Q: What is the target?

A: It is a mutator MutT protein from Lactobacillaceae, possibly just one domain of it.

Q: The target sequence is MKKDYIQDLRQKVGHAPLILNFAGGILVNEKNEILLQKRSDFNSWGLPGGAMEFGESAEDACVREFREETGLKVKVESLLGVSTDFIQHYPNGDVAQAVVIEFIVELVGKTNQSISSETLDLEYFAQDNLPRIFNRQHLKFINHYFSKNYPFFK

The starting binder, a nanobody, is QVQLVESGGGLVQAGGSLRLSCAASGYIGGIDLMGWFRQAPGKEREGVAAMFSDDDSTLYADSVKGRFTISRDKGKNTVYLQMDSLKPEDTATYYCAAISPYYPGGFIYQWGQGTQVTVSS

Where does it sit?

A: Its binding loops, CDR1 to CDR3, cover the target's strand residues F22, G49 and G50, the stretch from H89 to N92, and loops bearing R39, F42, R132 and F134. Numbering is sequential along each chain, not an antibody scheme. Every structure, gain and loss here is a computed estimate, not a measurement. Each round is compared with the parent, the best design so far.

Q: How does the replacement D55E alter the interaction?

A: The predicted interaction is diminished. In CDR2, D55 forms a salt bridge with the target's R132. Glutamate keeps the charge but is longer, which may suit the spacing poorly, though the variant has no reliable pose to confirm this.

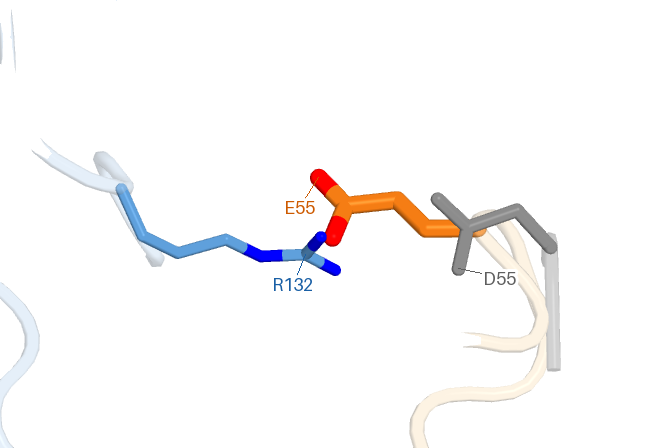
D55E is overlaid on the parent's pose near the target's R132, with the old side chain gray, the new one orange and target residues blue. Dashes in these pictures mark polar contacts in a single prediction; a bond that most other predictions lack is treated as absent in the text.

Q: Do D54S, I108V and Q110L together weaken or strengthen binding?

A: They are predicted to weaken it. D54S removes a CDR2 salt bridge to the target's R136. In CDR3, I108 and Q110 both lie against the target's P91 and N92; valine is shorter and leucine loses the amide. The placement becomes uncertain, and no one replacement can be blamed.

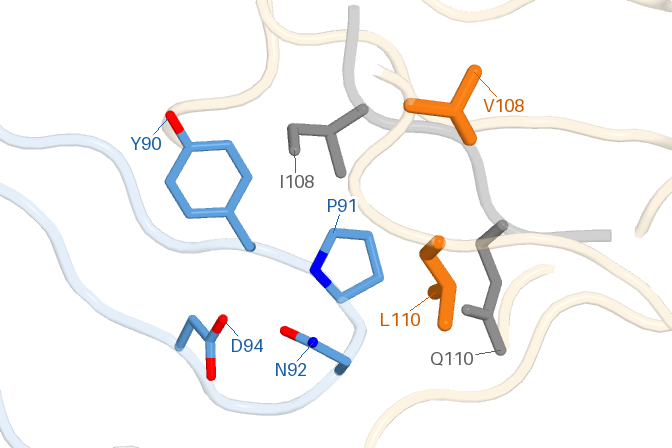
I108V and Q110L appear beside the target's Y90, P91, N92 and D94.

Q: Is Y103F worth pursuing for binding?

A: No, it is expected to bind worse, with no dependable pose. This CDR3 tyrosine rests on the target's F22. Phenylalanine keeps the ring and drops only the hydroxyl, so that contact doesn't explain the decline.

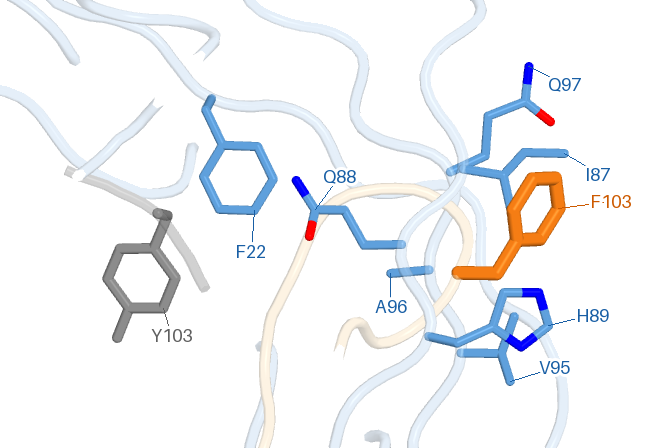
Y103F is overlaid on the parent's pose near the target's F22, Q88 and A96.

Q: Is binding lost with Y27K, P101Q and Q110S?

A: Yes, modelled binding declines. CDR1 loses the ring lying on the target's H89, while CDR3 loses a rigid proline against the target's F134 and N135 and shortens its reach toward P91. Any of these could account for the unsettled pose.

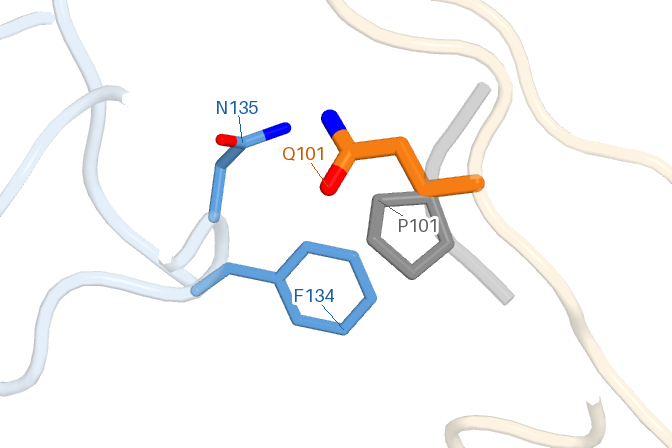
P101Q is shown with the target's F134 and N135.

Q: Does the variant with Y27V, D55N and P104V bind less well than the parent?

A: Yes, less well in the prediction, and its position is unclear. Valine offers the target's H89 less surface, and asparagine lacks the charge to pair with its R132. The CDR3 proline, which meets the target's F22, G49 and G50, also goes. Their effects can't be separated.

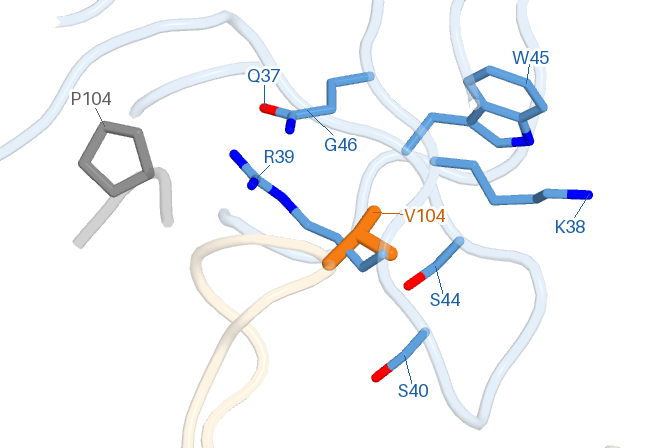
P104V is overlaid on the parent's pose near the target's K38, R39 and S40.

Q: What do F52W, Y102R and F107G do to the interaction?

A: They diminish it in the model, leaving no trustworthy pose. F52 in CDR2, against the target's R132 and F134, grows bulkier. In CDR3, Y102 trades a ring touching the target's I6 and Y90 for a positive charge, and F107 loses the side chain covering its R39 and F134. Lost aromatic packing is a plausible cause.

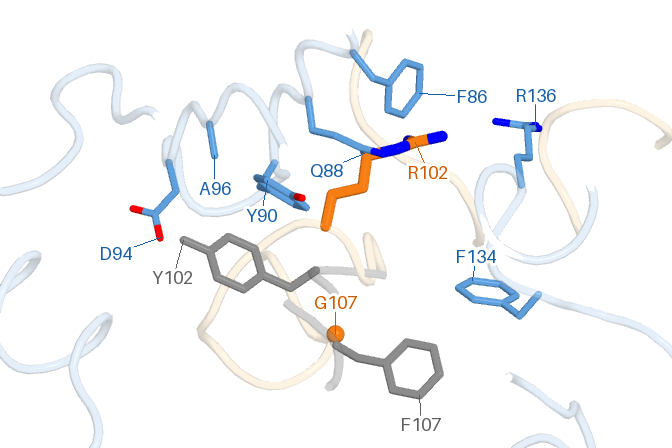
Y102R and F107G are overlaid on the parent's pose near the target's Y90, D94 and F134.

Q: Do S100A, Y103D and F107L weaken or strengthen binding?

A: They weaken computed binding. Within CDR3, a hydroxyl disappears beside the target's Y90 and P91, an acid replaces the ring on its F22, and leucine replaces the ring on its R39 and F134. Without a firm pose, the cause stays open.

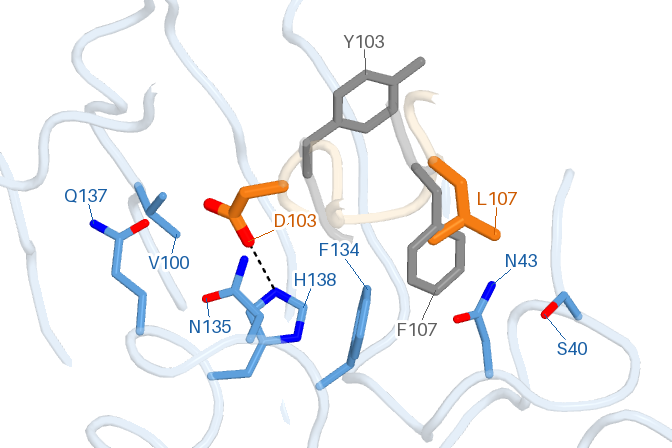
Y103D and F107L appear with the target's S40, F134, N135 and H138.

Q: Does G30D merit pursuing?

A: No, it is predicted to bind worse. This CDR1 glycine only grazes the target's H89 and P91. A charge may be unwelcome there, but the variant's placement is too uncertain to tell.

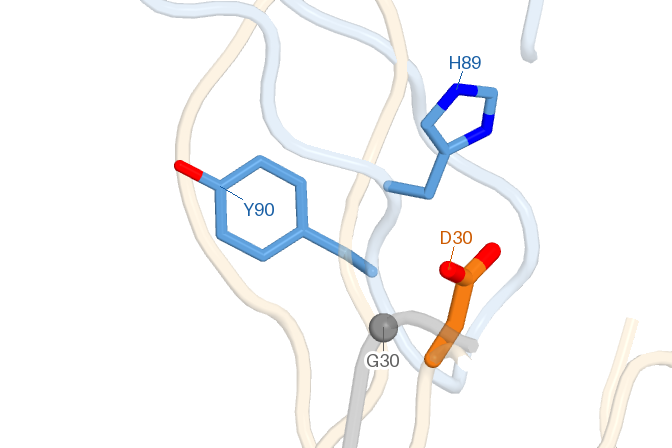
G30D is overlaid on the parent's pose beside the target's H89 and Y90.

Q: Is binding lost with S100A, P101E and Y103D?

A: No, predicted binding is gained, and this becomes the parent. The binder's A100 still lies on the target's Y90 and P91, and its D103 on F22, while its E101 only brushes R39, Y90, F134 and N135.

The gains appear elsewhere. The binder's G30 backbone hydrogen-bonds to the target's Q88, D32 meets the target's F134, and D54 pairs with the target's R132, although I108 leaves the target's P91. S100A and Y103D fared worse alongside F107L, so keeping F107, adding E101, or both may matter.

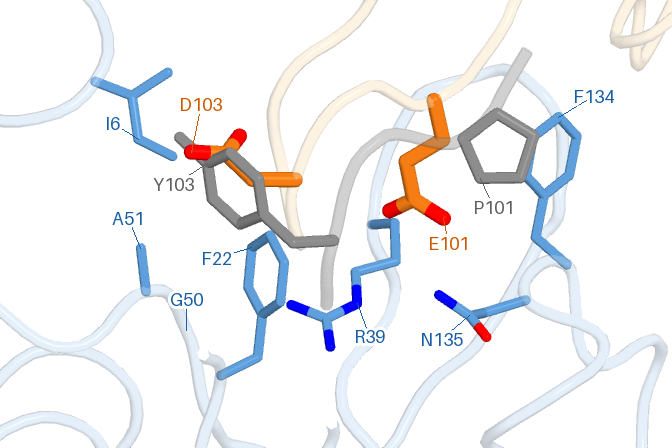
Y103D and P101E are shown with the target's F22, R39, F134 and N135.

Q: Does the variant with I31T, D103Y and P104G bind less well than this parent?

A: Yes, far less well by prediction, with no convincing pose. I31 in CDR1 hardly reaches the target's P91, and tyrosine restores a ring where D103 meets the target's F22. Glycine removes the proline's packing on the target's F22, G49 and G50 and may loosen CDR3, but its effect isn't isolated.

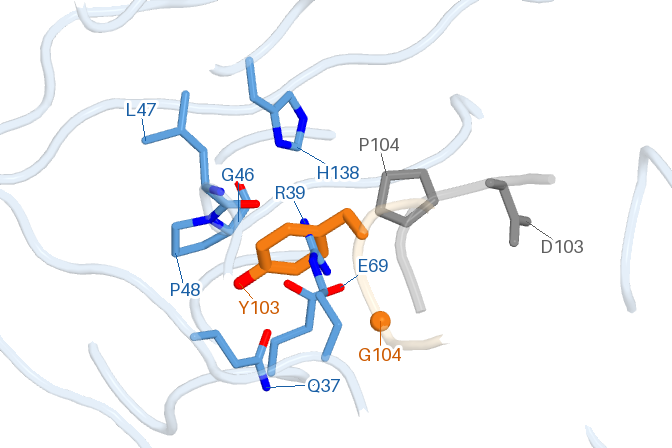
D103Y and P104G are overlaid on the parent's pose near the target's R39, P48 and H138.

Q: How do F52I, D55S and Y102G alter the interaction?

A: The modelled interaction is greatly diminished, and the pose is unresolved. In this parent, Y102 lies against the target's I6, Y90 and D94 and hydrogen-bonds to its R10 and D94, which glycine has no side chain to do. CDR2 also gives up its ring and a salt bridge at the target's R132, so several losses coincide.

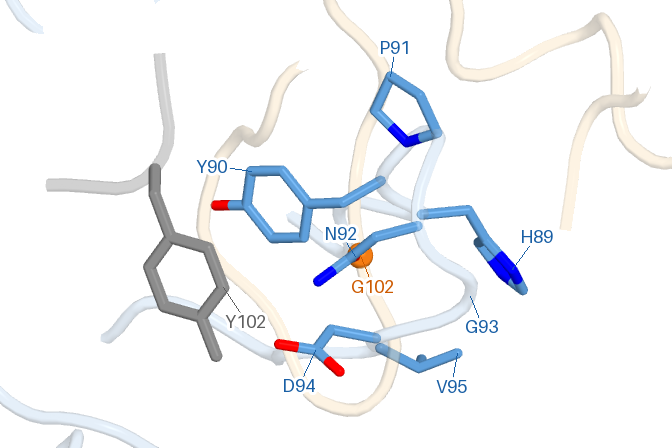
Y102G is overlaid on the parent's pose along the target's H89 to V95.

Q: Do E101P, D103Y and F107P weaken or strengthen binding?

A: They are expected to weaken it sharply, with no secure placement. The first two restore starting residues. The third removes a ring now resting on the target's S40, F42 and F134, and the added prolines may constrain CDR3 awkwardly.

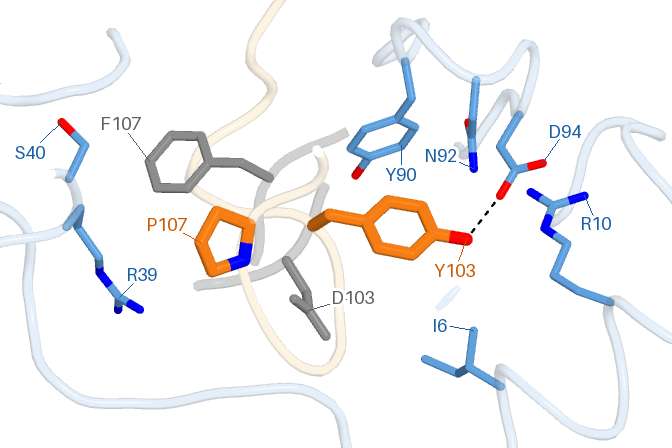
F107P and D103Y appear with the target's R10, R39, S40 and Y90.

Q: Is the variant with D32A, S57N and A100E worth pursuing?

A: No, it binds far worse in the model and finds no clear position. D32 in CDR1 touches the target's F134, and S57 in CDR2 hydrogen-bonds to its R132. Both contacts are put at risk, while glutamate may crowd the spot where alanine meets the target's Y90 and P91.

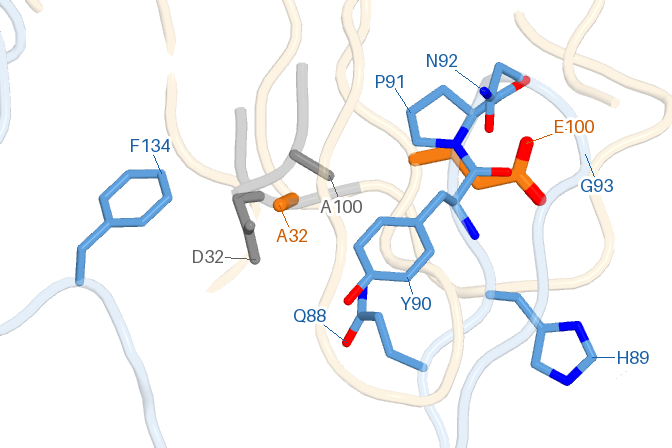
A100E and D32A are overlaid on the parent's pose near the target's Y90, P91 and F134.

Q: Is binding lost with G30T, E101I and Q110S?

A: Yes, predicted binding falls steeply. Branched threonine could disturb the backbone bond to the target's Q88, isoleucine removes an acid near its R39, and serine reaches less far toward its P91. No reliable pose distinguishes these possibilities.

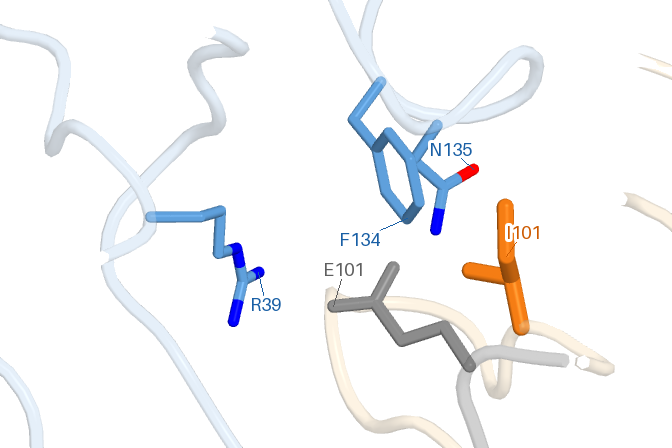
E101I is shown with the target's R39, F134 and N135.

Q: Does L33A bind less well than the parent?

A: Yes, it is computed to bind far less well, and its pose is doubtful. This CDR1 leucine lies against the target's F42 and F134. As the only replacement, it suggests that those rings need a hydrophobic partner larger than alanine.

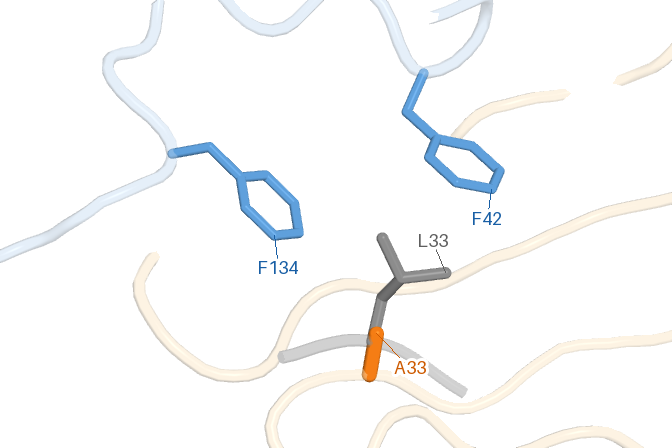
L33A is overlaid on the parent's pose beside the target's F42 and F134.

Q: What do G30N, D103Y and P104Y do to the interaction?

A: The predicted interaction is enhanced, making this the new parent. N30 rests on the target's Q88 and forms a backbone-to-backbone hydrogen bond with its H89, replacing the one to Q88. Y103 extends beyond the target's F22 to its V100, Q137, H138 and F141, with backbone bonds to N135 and H138.

The binder's Y104 keeps the proline's contacts and adds the target's A23, G24, L47, P48, E102 and H138, hydrogen-bonding to the target's E102 and P48 backbone. A large ring with a polar tip seems to suit this pocket. D103Y also featured in much poorer variants, so context matters, and no replacement earns sole credit.

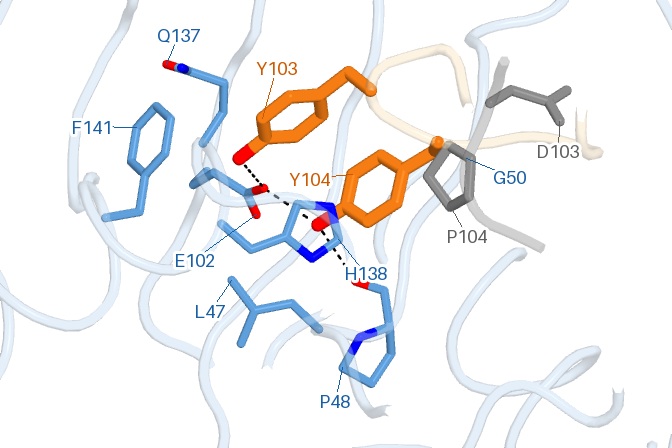
P104Y and D103Y appear with the target's P48, G50, E102, H138 and F141.

Q: Does I28T weaken or strengthen binding?

A: It weakens it in the prediction. I28 in CDR1 just skims the target's P91, and threonine makes no lasting contact. The binder adopts a different pose, which so small a lost contact doesn't explain.

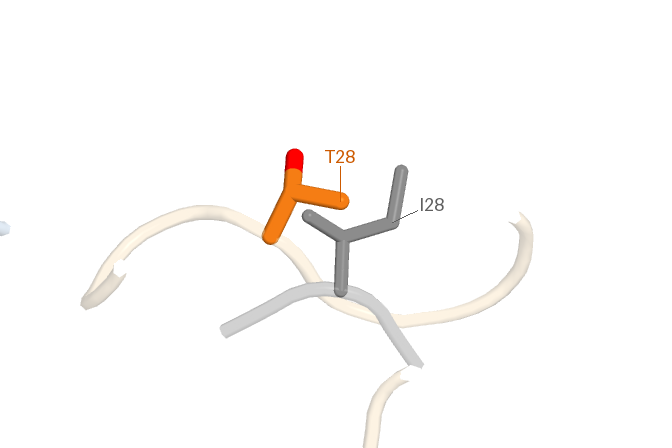
I28T is shown with the parent laid onto the variant's pose and no target residue close enough to draw.

Q: Is G105N worth pursuing for binding?

A: Yes, it is predicted to bind better and is carried forward. The CDR3 glycine scarcely touches the target's R39, whereas asparagine hydrogen-bonds to the target's E69 and G49 backbone, probably anchoring the loop. The binder's E101 also gains packing and a backbone bond at the target's N135, and Y103 bonds to the target's R10. In exchange, the binder's A98, A100 and Y102 lose contact with the target's P91, Y90 and I6, respectively.

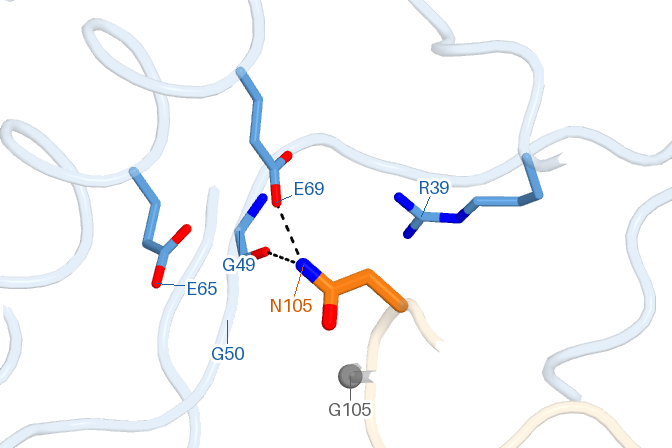
G105N is shown with the target's R39, G49, G50, E65 and E69.

Q: Which design is best overall?

A: The one carrying G30N, S100A, P101E, P104Y and G105N, with Y103 restored. It is predicted to bind far better than the start, though its modelled interface is only moderately certain.

Its sequence is QVQLVESGGGLVQAGGSLRLSCAASGYIGNIDLMGWFRQAPGKEREGVAAMFSDDDSTLYADSVKGRFTISRDKGKNTVYLQMDSLKPEDTATYYCAAIAEYYYNGFIYQWGQGTQVTVSS

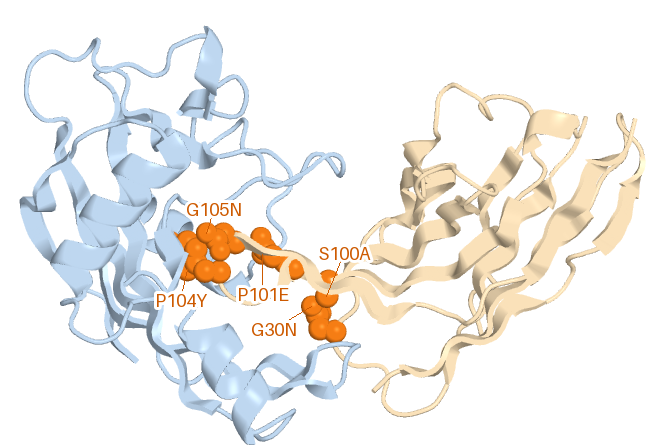
The final complex shows the target in pale blue, the binder in pale orange, and side chains that differ from the start as orange spheres.

Q: What does this target want from a binder?

A: The predictions favor a CDR3 that combines rings with hydrogen bonds: Y102 against the target's Y90 and D94, Y103 by its F22 and R10, and Y104 in the pocket by its P48 and E102. They also favor an amide at binder position 105 for the target's G49 and E69, and the best design has an acid at 101 paired with the target's R39.

The target's F42 and F134 appear to want hydrophobic cover from the binder's L33, F52 and F107, and its R132 suits the short acids D54 and D55. Along the target's Q88 to P91, the favored design places N30 and a small A100.

Single replacements argue against shrinking the binder's L33, lengthening D55, or using G30D, I28T or Y103F. Stripping the rings from binder positions 102 and 107 also looks unfavorable, though that evidence comes only from combined replacements.